Researcher: The target is a polymerase beta nucleotidyltransferase domain-containing protein from Tissierellales.

Target sequence: MQKLIEYANEIMEYISTYKEVRSCTLYGSLANNNFDEYSDIDIEIDVSGYDNSLFVTRLSEIMAIKYPIIFSDYAPSLIPESYVVSIAIDENNPFCVVDFKCVANPHYTTLGKKDFILDKVEHTMKIWTANCKHYLRGIDCQSDITKMAKRIIGAEKISYMSELELLDVTLNWLEQNCEEKHYKYVSNCRKFIE

Starting minibinder: MEELTKEELKNLTEKSLRKYLDKAEKELIDRGADPGEDWEEALKKVIKIVAEALKLQKEAGKPKEDIEQKEKALKSRIKYFELQFGD

Structure prediction before any mutation:
């Protein structure tokens, strides 16, 4: 139990030192004691009294003080008072991604889709890793993996490809398009589908 | 996203909607859903859910105050969608 739980505790303790933060709580598989080697870290941060849409944009910089940041990928929330960012912090464990849900009451909607930097390569890394863990867990992910690959190589080329083939072509695209800071992360991803 | 029954829609409250949305959001995050297309589709479904609940509750003769609250909620959800995906 080991490094994932240690990360979660260290991260929540660190984030809680910021004056904006009212509380940090675990959610998801770690909170329910239902995790495995592919689990990620899910943390809710309550910054009530402050602009959570702005605070969520600072999380990558805040985390970079203590952790290497391989990617940072914003996700719009279904809940108006919530903002979500996924941050990869361990190039040696591609599945160790922190999903931050940043909430406040009152909440803010001043930042929208256009205000966040959406990096196609880093977003594809997040999607690839998420699909890869479902594939490794034996979960049927053909539909999601197909959507992922279609965005990269187009609809005409993906007909009749298996989940593994779609993971391979998408990872090849990542290998060709990522930057030096991503090399070890992507190299470790390759090992899961060899 | 799990489909809601007509009975669930007739009885939909802000509390039960929030519970449904919390579950749906976690599922989208866990499967690595695309923050553009997949999230946009999901938000459209939320608007459709609230709109249908409003329609069914009007037909059932729910109190005017409850209907006005739901109309305001629908407008707020549409505004939220436009802020996230509007151009």
């Amino acid at each position: 139990m080991q490094k994932l739980i240690e990360y979660a505790n260290e991260i929540m303790e660190y984030i809680s030192t910021y004056k904006e933060v009212r509380s940090c709580t675990l959610y998801g598989s770690l909170a329910n004691n239902n995790f495995d080697e592919y689990s990620d870290i899910d943390i809710e941060i309550d910054v009530s009294g402050y602009d959570n849409s702005l605070f969520v944009t600072r999380l990558s910089e805040i985390m970079a003080i203590k952790y290497p940041i391989i990617f940072s990928d914003y996700a719009p929330s279904l809940i108006p008072e919530s903002y979500v960012v996924s941050i990869a912090i361990d190039e040696n464990n591609p599945f160790c991604v922190v999903d931050f849900k940043c909430v406040a009451n009152p909440h803010y909607t001043t930042l929208g889709k256009k205000d966040f930097i959406l990096d196609k390569v880093e977003h594809t890394m997040k999607i690839w890793t998420a699909n890869c863990k479902h594939y490794l867990r034996g979960i049927d992910c053909q539909s999601d993996i197909t959507k992922m690959a279609k965005r990269i190589i187009g609809a005409e080329k993906i007909s009749y490809m298996s989940e593994l083939e779609l993971l391979d072509v998408t990872l090849n695209w990542l290998e060709q398009n990522c930057e030096e800071k991503h090399y070890k992360y992507v190299s470790n991803c390759r090992k899961f589908i060899e | 996203m799990e489909e809601l029954t007509k009975e669930e829609l007739k009885n939909l409250t802000e509390k039960s909607l929030r519970k449904y949305l919390d579950k749906a959001e976690k599922e989208l995050i866990d499967r690595g859903a695309d923050p553009g297309e997949d999230w946009e589709e999901a938000l459209k479904k939320v608007i459709k859910i609230v709109a249908e609940a409003l329609k069914l509750q009007k037909e059932a003769g729910k109190p005017k105050e409850d209907i006005e609250q739901k109309e305001k909620a629908l407008k707020s959800r549409i505004k939220y969608f436009e802020l996230q995906f509007g151009d």

Modeller: All structures and effects on binding here are computed predictions, not measurements.

Researcher: How does editing the binder's Leu28 to Trp, in helix 2, compare with the starting reference?

Modeller: It probably matches the reference, so Leu28 stays. The larger ring trades target Leu78 for Pro76, apparently exchanging one hydrophobic contact for another.

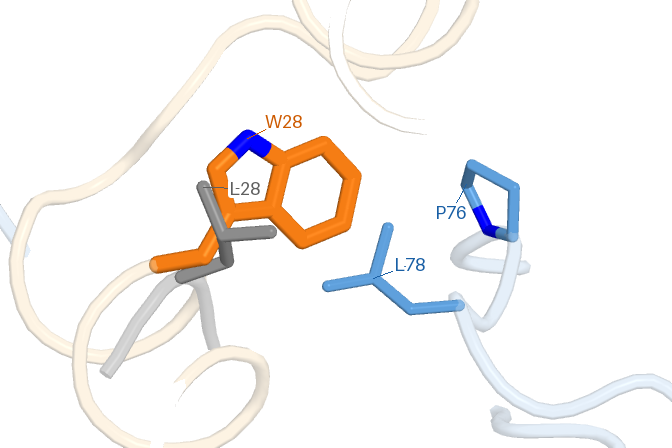
Leu28 to Trp near target Pro76 and Leu78, with the old side chain gray, the new one orange and target residues blue. Dashes in these pictures mark polar contacts in a single prediction; some don't hold up in repeat predictions, and the text doesn't count them.

Researcher: Are Asp22 to Asn, Pro35 to Trp and Gln84 to Glu together better, worse or a tie?

Modeller: Predicted better, making this the reference. Asn22 hydrogen-bonds to target Lys101, which Asp only grazed. In helix 3, Trp35 gives up target His123 but spreads across Ala75, Pro76, Lys113 and Leu118. In helix 4, Glu84 hydrogen-bonds to the target's Lys113 backbone. Any of them could contribute.

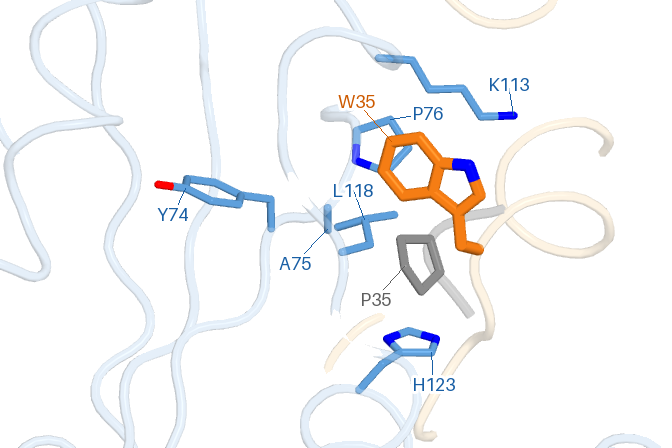
Pro35 to Trp, with target Ala75, Pro76, Lys113, Leu118 and His123.

Researcher: Do Asp34 to Asn and Asp38 to Phe enhance affinity, weaken it or leave it unchanged?

Modeller: The predicted effect is strongly detrimental. Loop residue 34 loses its hydrogen bond to target His123 and salt bridge to Arg151. Phe38 rests against target Lys147 but cannot replace Asp's bridges to Lys147 and Arg151. This basic patch seems to need acidic partners.

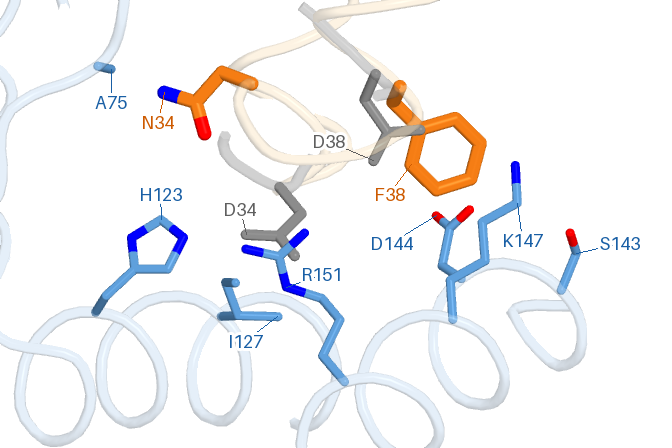
Asp34 to Asn and Asp38 to Phe, with target His123, Lys147 and Arg151.

Researcher: How does Arg77 to Trp, in helix 4, fare?

Modeller: It probably outperforms the reference, and we keep it. Trp retains the contact with target Pro80 and adds a hydrogen bond to the Leu78 backbone. An indole plausibly suits this loop by offering both a flat face and an NH donor.

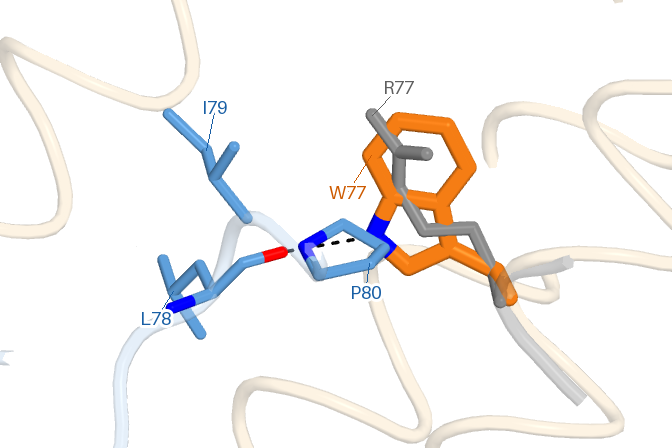
Arg77 to Trp, with target Leu78, Ile79 and Pro80.

Researcher: What is the verdict on Ala42 to Leu, in helix 3?

Modeller: Predicted worse. Leu reaches target Leu78, which Ala only brushed, but the binder's Glu25 and Leu28 lose their packing there. It may just displace its neighbours.

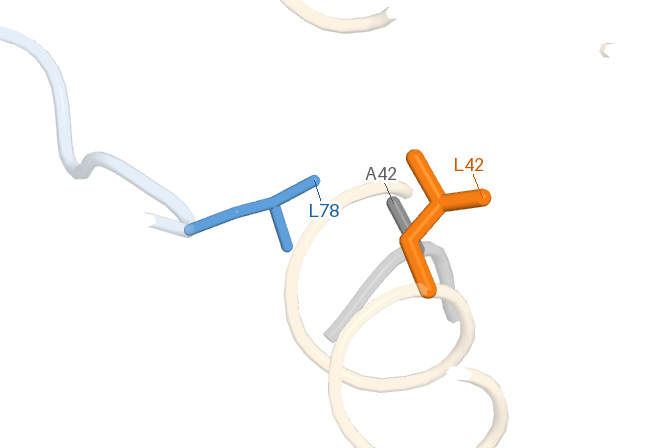
Ala42 to Leu, with target Leu78.

Researcher: How would you class Arg18 to Phe, Leu21 to Met and Leu83 to Phe together?

Modeller: Strongly detrimental to predicted affinity. In helix 2, Phe18 meets target Ile79 but forfeits the salt bridge to Glu81, while Met21 adds Leu78 to its Ile79 contact. Phe83 shifts from target Thr109 to Gly112. The lost bridge is a plausible but unisolated cause.

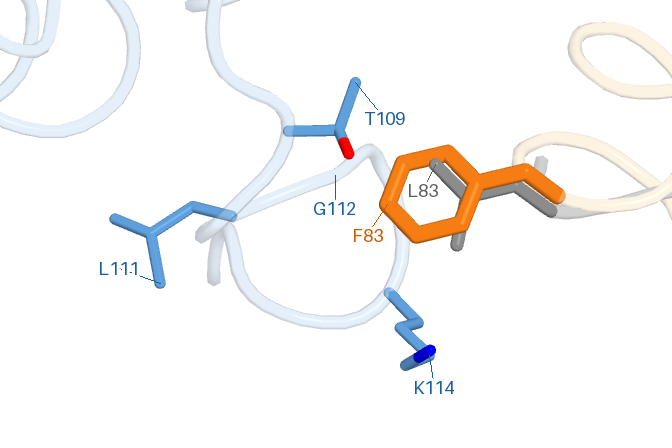
Leu83 to Phe, with target Thr109, Leu111, Gly112 and Lys114.

Researcher: How does Glu37 to Trp compare?

Modeller: It probably underperforms the reference. Glu only skims target Lys147, and Trp only skims Arg151. These contacts explain little, though removing an acid beside basic residues may matter.

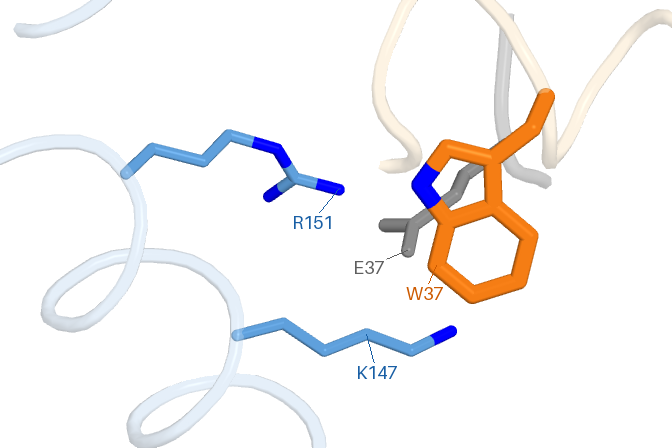
Glu37 to Trp, with target Lys147 and Arg151.

Researcher: And Leu28 to Phe?

Modeller: A predicted tie, so Leu stays. Like Trp, Phe swaps target Leu78 for Pro76, and the binder's Trp39 also loses Leu78. The position seems to tolerate aromatics without profiting.

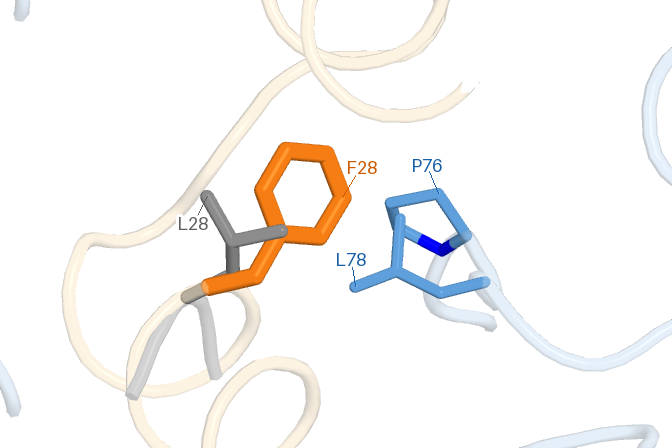
Leu28 to Phe, with target Pro76 and Leu78.

Researcher: What do Ile29 to Met and Ala42 to Leu do together?

Modeller: They are expected to enhance affinity, and both join the reference. From helix 2, Met29 settles against target strand residues Val84 and Asp99, which Ile scarcely reached. Leu42 only brushes target Leu78, while Trp35 gains Ser77 and Leu78. Since Leu42 alone did worse, Met's flexible reach likely makes the difference, though the pair may cooperate.

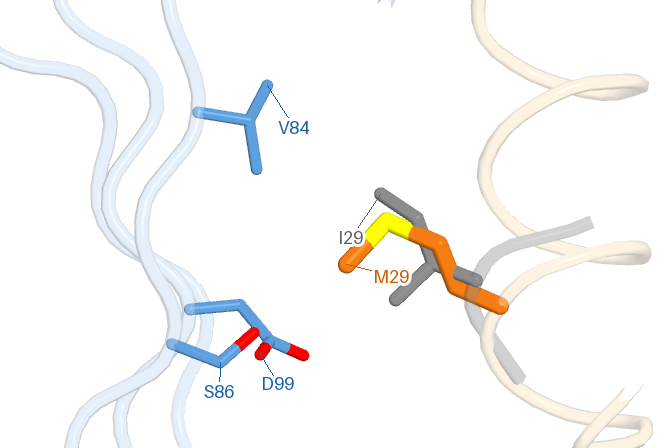
Ile29 to Met, with target Val84, Ser86 and Asp99.

Researcher: How do Asn22 to Trp and Glu37 to Gln compare?

Modeller: They probably fall far below the reference. Trp22 lies against target Ile79 and Lys101 but loses the hydrogen bond to Lys101. Gln37 still touches target Arg151, without the salt bridge Glu now makes. Either polar loss could be costly.

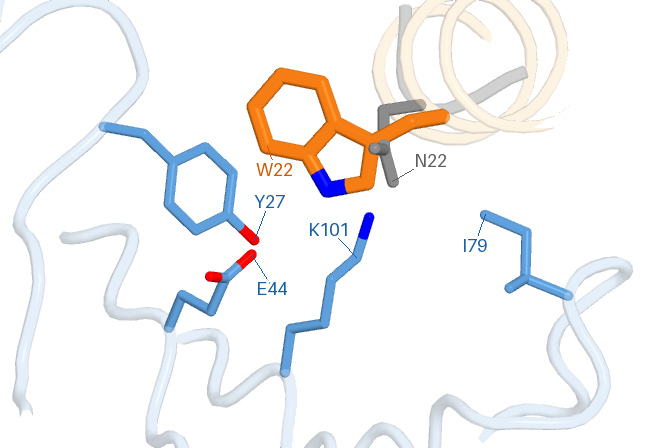
Asn22 to Trp, with target Tyr27, Glu44, Ile79 and Lys101.

Researcher: Your call on Leu21 to Ala, Asn22 to Asp and Leu83 to Phe?

Modeller: Predicted much worse. Ala21 keeps target Ile79 but loses Leu78. Asp22 forms a salt bridge with target Lys101. Phe83 touches target Thr109, Leu111 and Gly112 but drops the backbone hydrogen bond to Lys114. Blame cannot be divided among them.

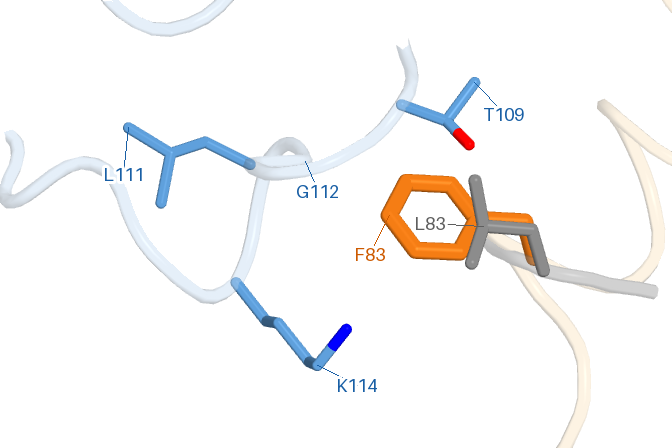
Leu83 to Phe, with target Thr109, Leu111, Gly112 and Lys114.

Researcher: What is the effect of Met29 to Lys with Asp34 to Asn?

Modeller: Strongly detrimental, by prediction. Lys29 loses the snug fit against target Val84 and Asp99, with no salt bridge in return. Asn34 again loses the bonds to target His123 and Arg151. Both steps with Asn34 do badly, though neither isolates it.

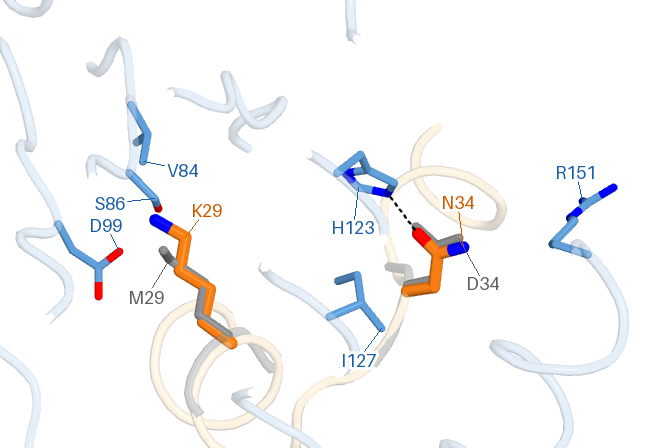
Met29 to Lys and Asp34 to Asn, with target Val84, Asp99, His123 and Arg151.

Researcher: How does reverting Asn22 to Asp and Leu42 to Ala fare?

Modeller: It probably underperforms the reference by a wide margin. Asp22 turns the hydrogen bond with target Lys101 into a salt bridge, and residue 42 hardly meets Leu78 either way. Those contacts don't explain the drop, but Trp35's separation from target Ser77 and Leu78 might contribute.

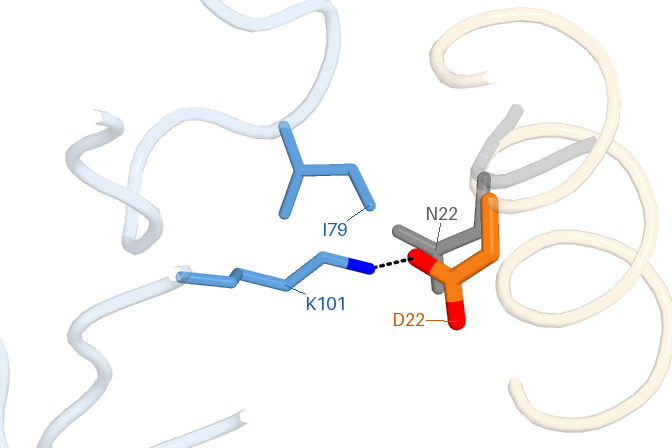
Asn22 to Asp, with target Ile79 and Lys101.

Researcher: Is Glu84 to Arg better, worse or a tie?

Modeller: Predicted much worse. Glu lies against target Gly112 and Lys113, hydrogen-bonding to the Lys113 and Lys114 backbone. Arg keeps a backbone link to Lys113 but turns toward target Tyr83 and the backbone of Ser77, Pro80 and Ser82. Despite those new hydrogen bonds, an acid seems to suit the lysine-rich site better.

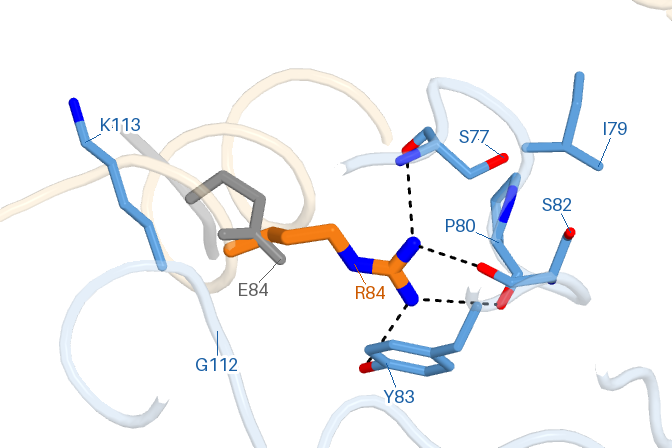
Glu84 to Arg, with target Ser77, Pro80, Ser82, Tyr83, Gly112 and Lys113.

Researcher: How would you class Glu25 to Arg, Asp30 to Asn and Leu43 to Tyr together?

Modeller: Predicted to be strongly detrimental, with a placement too uncertain to read new contacts from. In the reference, Glu25 hydrogen-bonds to target Ser77 and the Leu78 backbone, and Leu43 leans on Leu78. Asp30 sits near target Asp40 and bonds to His134 through its backbone. Charge reversal and added bulk at the Ser77 loop may outweigh any relief of repulsion.

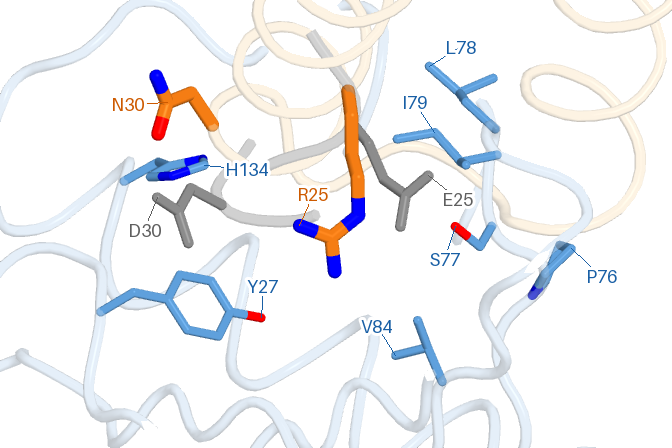
Glu25 to Arg and Asp30 to Asn, with target Ser77, Leu78 and His134.

Researcher: Which design is best overall?

Modeller: The one carrying Asn22, Met29, Trp35, Leu42, Trp77 and Glu84. It is predicted to bind far better than the start, with a confidently modelled interface.

Final sequence: MEELTKEELKNLTEKSLRKYLNKAEKELMDRGADWGEDWEELLKKVIKIVAEALKLQKEAGKPKEDIEQKEKALKSWIKYFELEFGD

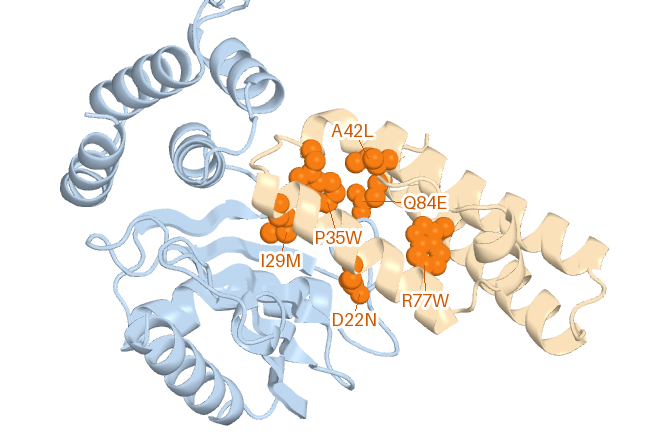
The final complex, with the target pale blue, the binder pale orange and side chains that differ from the start as orange spheres.

Researcher: What does this target want from a binder?

Modeller: The predictions favor hydrophobic cover of the target's Pro76 to Pro80 loop, supplied by binder Leu21, Trp35, Trp39, Leu43, Trp77 and Tyr80, with Glu25, Trp77 and Tyr80 hydrogen-bonding to its backbone. They favor flexible Met29 against target Val84, accompanied by Leu42, and neutral, polar Asn22 at target Lys101.

Around that core, they favor complementary charges: acids at binder positions 34, 37 and 38 facing target Lys147 and Arg151, and Glu84 beside target Lys113 and Lys114. Binder Arg18 pairs with target Glu81, Arg31 with Asp144, and Lys26 with Asp40, Asp42 and Asp99.

They disfavor arginine at binder position 84, tryptophan at 37, Leu42 without Met29, and combinations that sacrifice salt bridges. Phe83 appears only in poor combinations, and aromatics at 28 bring no predicted gain.